# Antibody Fv edits against a PadR family protein

The target is transcription regulator PadR N-terminal domain-containing protein.

Target sequence: MAYNGGPMTEAMYYVLLALMRPNHGYQLMHAITEVSNDRLKMGPGTLYGVLSRMQKDGLILLAEDDGRRKTYQITPKGEHALRIEYGRLKALIEDSSILREVDEDE

Starting Fv, numbered sequentially along each chain: VH: EVQLQESGAELVRPGTSVKMSCKAAGYTFTDYLIGWVKQRPGHGLEWIGDIVFIGGVTNYNEKFKGKATLTADTSSSTAYMQLSSLTSEDSALYYCAREAIMDDVYADYWGQGTLVTVSA VL: DIVMTQSPASLSASVGETVTITCRASENINKYLTWYQQKQGKSPQLLVYNAANLAEGVPSRFSGSGSGTQFSLKINSLQPEDFGSYYCQHYSGLLITFGTGTKLEIK

Predicted complex (target, then binder):
């Protein structure tokens, strides 16, 4: 049975990457900015919404909640979904041979 | 109706290479990974690595890096594993298996196995 | 790396007995543990996933339990078709790790 949670957004992709190690909301915003090389900066409200959806879909889980800090981690389902999406993106780049021909010595 | 059909047994010499196949049928194979597992007679199961059909993205158990090479051909729905520089320690039964998810990741369908015998 | 250790490595039991096989993980793996059954001469088959959920078609005499680092597979009223090998498995960090295996022989 394959993951069928719908299209993965860029935000979801980077959240999964950042959560390959357990993390919490505030530090997670920073980690996302780092892993995306400053291309994606996510505010708290947006991050909370994305985390809530991903937890509902079983891609992440709340590993710890000590009243002040909620620590999340990626699930096996989340890791697998990340692998499938990475493959899809790689295929899109490889299918784009006409663009690579423009970039080569012509 | 999910089926993983592996290629036939191989008798090969040390120092050579062998390439085996795993043909997928009965499902949308581009939505899954194919994993490969080694089993020596009387020994346990050892995961070699896996491959995403779409994009051909691989991941290997460190023990098998340089030994195993995984590829996939989406047009024929076939995954391949090549073993290089064969020694007697490579004599084993090799399974392919579909990696699936249902709140966890596991192999839900397995091929029948390809027996590789490395003999001088 | 996570190490999955099963015990016993082998056991013999009679039809009708109840047996328990254990799997220990070297670190906390939550509930993310799978059991496979491999009958002699056959490919492994999914038995239990997520520590306690029976796969489709698996008889109710099988049950899985545990979380964290300690897991068990129990077989009530052992049948002749139950002998073979049993393996636990975990997935994390992009790796599948199998347990050391338990061979169940019928007396």

All structures and outcomes here are computed predictions, not measurements of binding.

## Heavy Y to I at position 32 and G to S at 55; light S to H at 92

Heavy Y32 rests against target M1 and hydrogen-bonds to its backbone. The heavy G55 backbone bonds to target K90, and light S92 grazes target E79.

Predicted affinity is about the same, so the start remains the running best. The M1 and K90 bonds disappear, heavy S55 meets target G87, and light L94 trades packing on target M20 and R83 for E79. A new backbone hydrogen bond between heavy D50 and target R83 may help offset the losses.

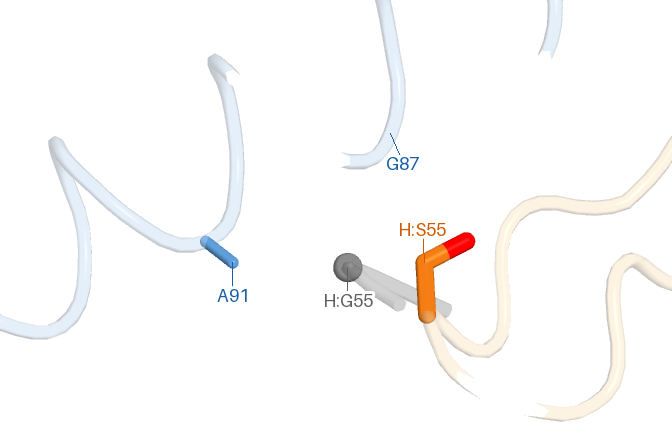
Heavy G to S at position 55 near target G87 and A91, with the old residue gray, the new orange and the target blue. Each close-up shows one of several predicted models, with close polar atoms joined by dashes; the text counts only contacts that most of the models share.

## Heavy V to T at positions 52 and 57 and D to E at 108; light S to T at 92

Heavy V52 lies against target R83 and I84, and heavy V57 against target Y86. Heavy D108 and light S92 make little or no contact.

The variant is far less likely to bind, by the model, and has no reliable placement. Threonine is valine's size, but its hydroxyl may be costly to bury against this helix.

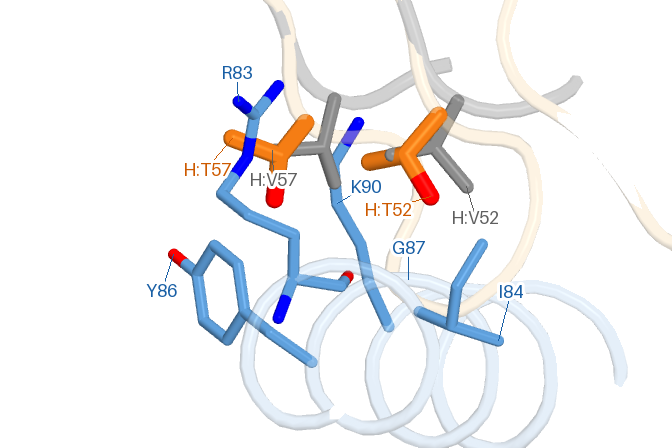
Heavy V to T at positions 52 and 57, overlaid on the earlier pose beside target R83, I84 and Y86.

## Heavy V to M at position 52, N to A at 59, I to L at 101 and D to L at 104

Heavy V52 contacts target R83 and I84, while heavy N59 skims R83. Heavy I101 touches target A2 and H80, and heavy D104 target P76.

The modelled interaction gets weaker. Heavy L101 exchanges target A2 for K77, but the other contacts persist, leaving the decline unexplained.

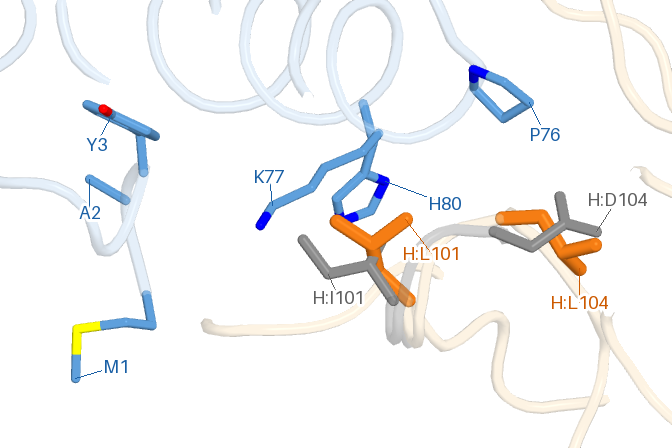
Heavy I to L at position 101 and D to L at 104, with target P76, K77 and H80.

## Heavy D to A at position 31, V to Y at 57 and T to E at 58

Heavy V57 sits on target Y86. Heavy D31 brushes target A2 and I84, and heavy T58 target R83.

Predicted affinity is much lower, and no dependable pose emerges. Tyrosine may be too bulky beside target Y86, though its effect is not isolated.

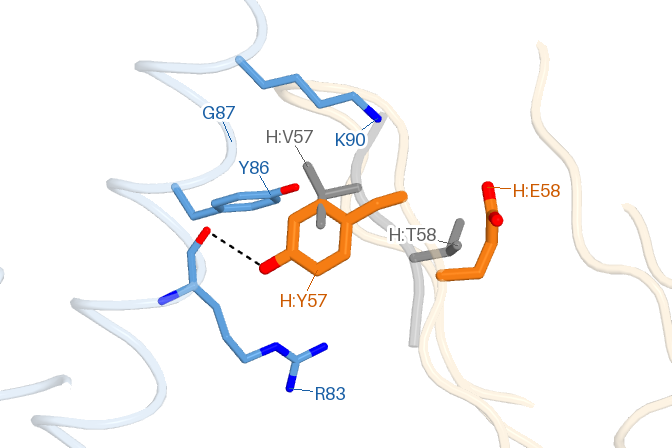
Heavy V to Y at position 57 and T to E at 58, near target R83 and Y86.

## Heavy D to Y at position 31; light Y to L at 32 and 91

Both light tyrosines contact target P76, with light Y32 also reaching target L61 and light Y91 target E79. Heavy D31 is peripheral.

The modelled interface deteriorates sharply, leaving the placement uncertain. Aromatic faces stack well on proline, so losing both rings is a plausible cause.

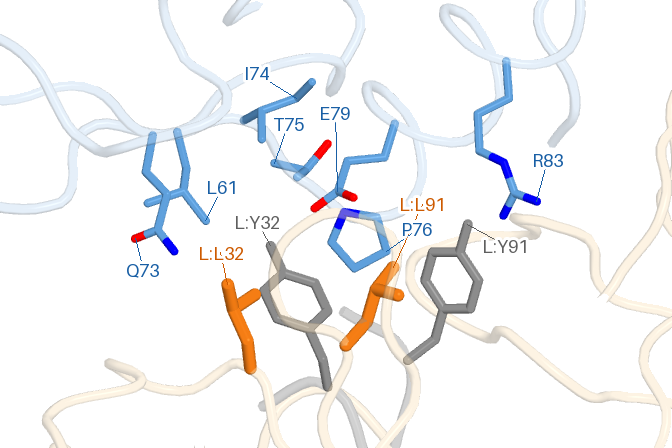
Light Y to L at positions 32 and 91, with target L61, P76 and E79.

## Heavy Y to V at position 32

Heavy Y32, in CDR-H1, holds target M1 through packing and a hydrogen bond.

The edit is expected to enhance affinity, and this variant becomes the running best. Valine makes no lasting target contact, but heavy D31 now settles against target I84. Releasing the possibly flexible N-terminus may let the loop fit the helix better.

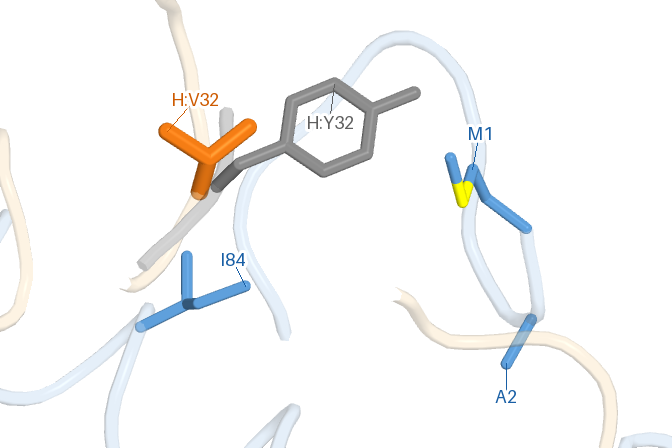
Heavy Y to V at position 32, with target M1, A2 and I84.

## Heavy I to V at position 54, V to P at 57 and D to I at 103; light S to E at 92

In the running best, heavy V57 touches target Y86 and makes a backbone hydrogen bond to target R83. Heavy I54 grazes target G87, R88 and A91, heavy D103 target K77, and light S92 target E79.

Predicted affinity is lower. Heavy P57 contacts target Y86 and G87 but loses the hydrogen bond, perhaps because proline constrains the backbone. Light E92 may also repel target E79.

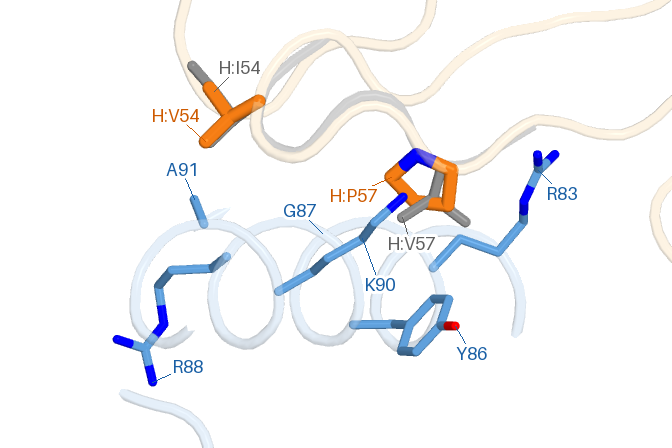
Heavy V to P at position 57 and I to V at 54, near target Y86, G87 and R88.

## Heavy V to W at position 52 and I to E at 101; light Y to K at 91

Heavy V52 covers target R83 and I84, heavy I101 now target K77 and H80, and light Y91 target P76 and E79.

By the model, binding is far less likely, with no convincing pose. Tryptophan may crowd the helix, and the new charges may disrupt nonpolar packing.

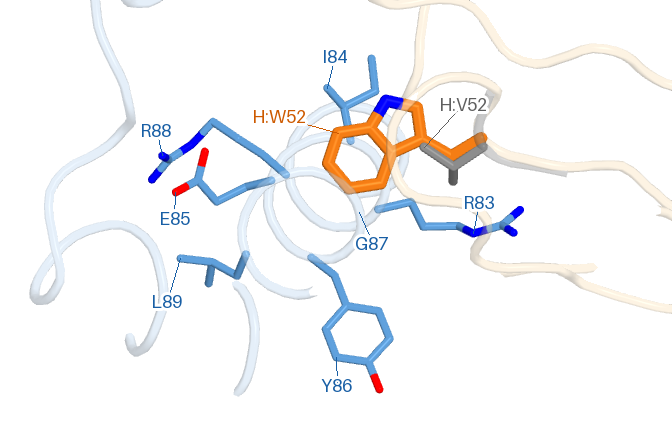
Heavy V to W at position 52, overlaid on the earlier pose beside target R83 and I84.

## Light G to Y at position 93

Light G93, in CDR-L3, hydrogen-bonds through its backbone to target E79.

Predicted affinity is essentially unchanged, and the edit is not kept. Tyrosine preserves the bond and reaches target M20 and P22, extra contact that apparently adds little.

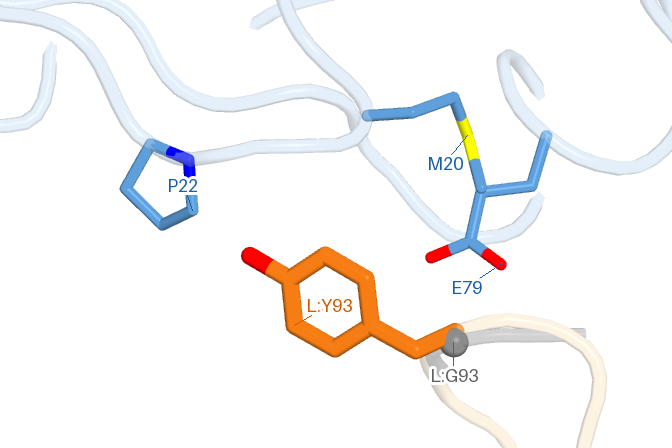
Light G to Y at position 93, with target M20, P22 and E79.

## Heavy G to T at position 55 and I to L at 101; light Y to R at 91

Heavy G55 bonds to target K90, heavy I101 meets target K77 and H80, and light Y91 target P76 and E79.

The modelled interaction gets much weaker, and the Fv cannot be placed with confidence. Losing either the ring or glycine's backbone freedom could be responsible.

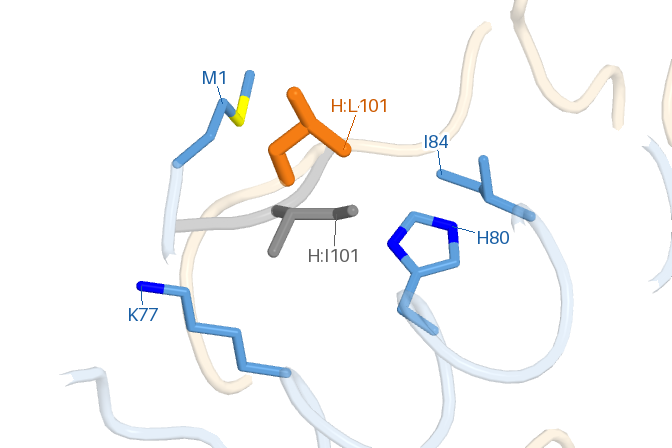
Heavy I to L at position 101, overlaid on the earlier pose beside target K77 and H80.

## Heavy L to F at position 33

Heavy L33 leans on target H80 and I84.

The variant is about as likely to bind, by the model, and is set aside. Phenylalanine gains target R83 as heavy V52 loses it, suggesting redistributed packing. Heavy I54 closes on target G87 and R88, and heavy E99 bonds to target H80, without net benefit.

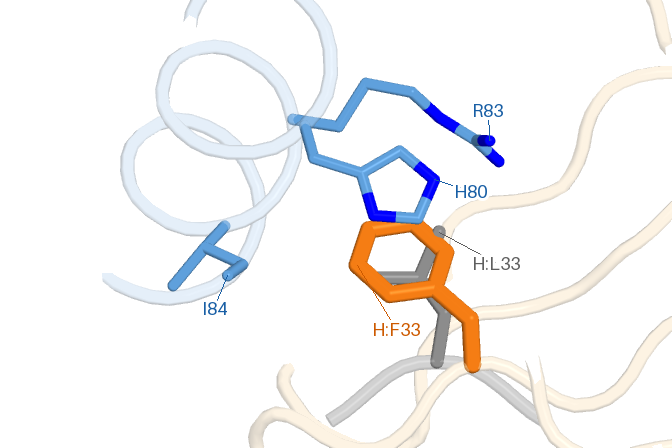
Heavy L to F at position 33, with target H80, R83 and I84.

## Heavy V to H at position 52 and V to I at 105; light Y to E at 32 and S to T at 92

Heavy V52 contacts target R83 and I84, heavy V105 target P76 and H80, and light Y32 target L61 and P76. Light S92 skims target E79.

These edits are expected to reduce affinity greatly, and the pose is unresolved. Polar replacements at heavy 52 and light 32 may spoil two hydrophobic patches at once.

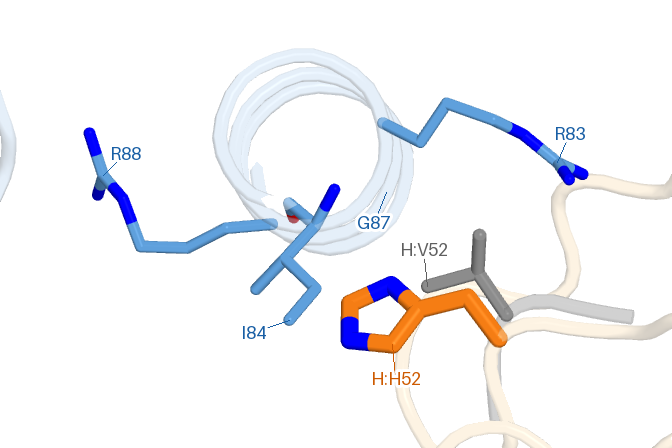
Heavy V to H at position 52, overlaid on the earlier pose beside target R83 and I84.

## Heavy M to R at position 102; light Y to W at 32 and Y to F at 91

Heavy M102 has no stable contact in the running best. Light Y32 touches target L61 and P76, and light Y91 target P76 and E79.

The modelled interface improves, and all three edits join the running best. Both rings keep their partners, light W32 adds target T75, and heavy R102 remains unengaged. The broader indole may supply the gain, though no variant tests it alone.

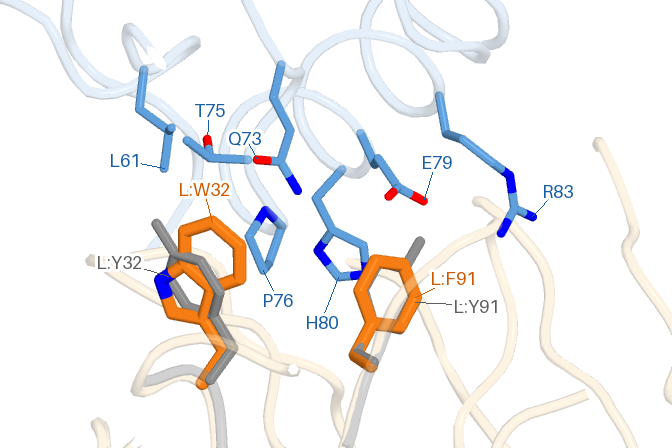
Light Y to W at position 32 and Y to F at 91, with target L61, T75, P76 and E79.

## Heavy I to L at position 54

Heavy I54 lightly touches target G87, R88 and A91.

The modelled interaction holds steady, so isoleucine stays. Leucine sits more closely against target R88 and A91, but this edge may be too exposed to reward it.

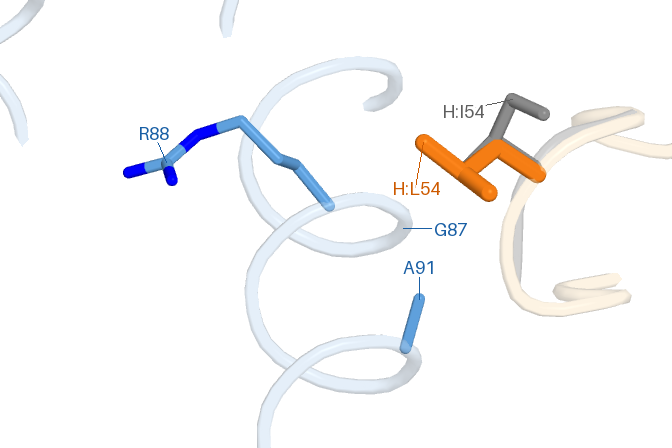
Heavy I to L at position 54, with target G87, R88 and A91.

## Heavy T to D at position 58 and I to V at 101; light S to R at 92 and G to Y at 93

Heavy T58 brushes target R83, and heavy I101 contacts target K77 and H80. Light S92 grazes target E79, to which the light G93 backbone bonds.

Predicted affinity is higher, making this the running best. Light R92 forms a salt bridge with target E79, bonds to the target I74 backbone and lies against target P76. Light Y93 adds target M20. Both edited heavy positions keep their partners, while heavy L33 and V105 lose target H80. Arginine is a plausible contributor, since light Y93 alone changed little earlier, but the credit cannot be separated.

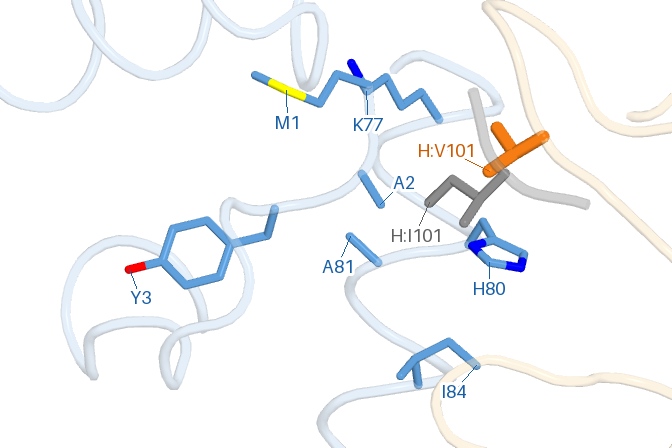
Heavy I to V at position 101, with target K77 and H80.

## Heavy G to A at position 55

Heavy G55, in CDR-H2, makes its backbone hydrogen bond to target K90.

This edit is expected to reduce affinity and is dropped. Alanine touches target G87 but loses the bond, suggesting that even a methyl group displaces the loop. Serine made the same trade earlier, when accompanying edits may have masked the cost.

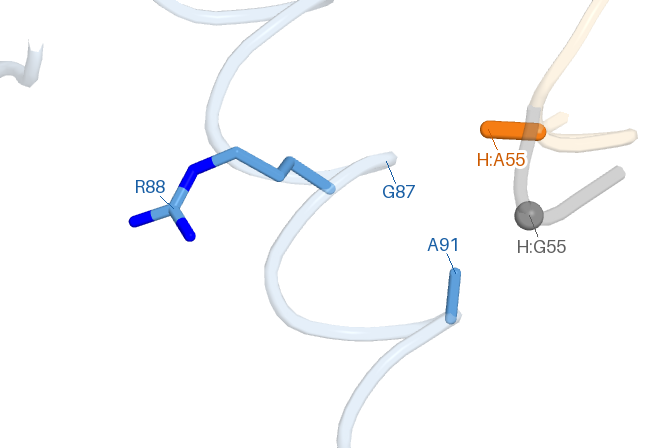
Heavy G to A at position 55, with target G87, R88 and A91.

## The final design and what the predictions favor

The overall best: VH: EVQLQESGAELVRPGTSVKMSCKAAGYTFTDVLIGWVKQRPGHGLEWIGDIVFIGGVDNYNEKFKGKATLTADTSSSTAYMQLSSLTSEDSALYYCAREAVRDDVYADYWGQGTLVTVSA VL: DIVMTQSPASLSASVGETVTITCRASENINKWLTWYQQKQGKSPQLLVYNAANLAEGVPSRFSGSGSGTQFSLKINSLQPEDFGSYYCQHFRYLLITFGTGTKLEIK

It carries heavy V32, D58, V101 and R102 with light W32, F91, R92 and Y93. Its predicted affinity is far higher than the start's, and its interface is confidently modelled.

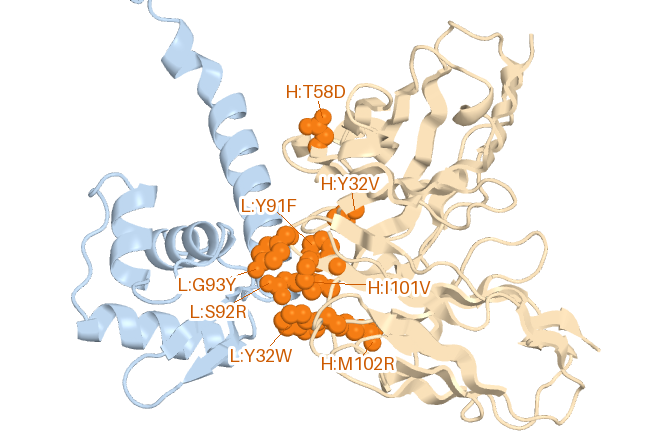
The final complex, with the target pale blue, the binder pale orange and side chains changed from the start as orange spheres.

On the light chain, the predictions favor aromatic rings at 32 and 91 around target P76. Target E79 is best served by arginine at light 92 together with backbone bonds from light 93 and 94.

On the heavy chain, they favor D50 paired with target R83, and nonpolar side chains at 33, 52, 57, 101 and 105 along the target helix from P76 to Y86. Glycine at heavy 55 preserves the bond to target K90, and valine is preferred to tyrosine at heavy 32.

The predictions discourage a side chain at heavy 55, replacing the valines at heavy 52 and 57, and nonaromatic residues at light 32 or 91, although the last two warnings rest on combined edits. Extra packing alone at heavy 33, heavy 54 or light 93 brings no clear predicted gain.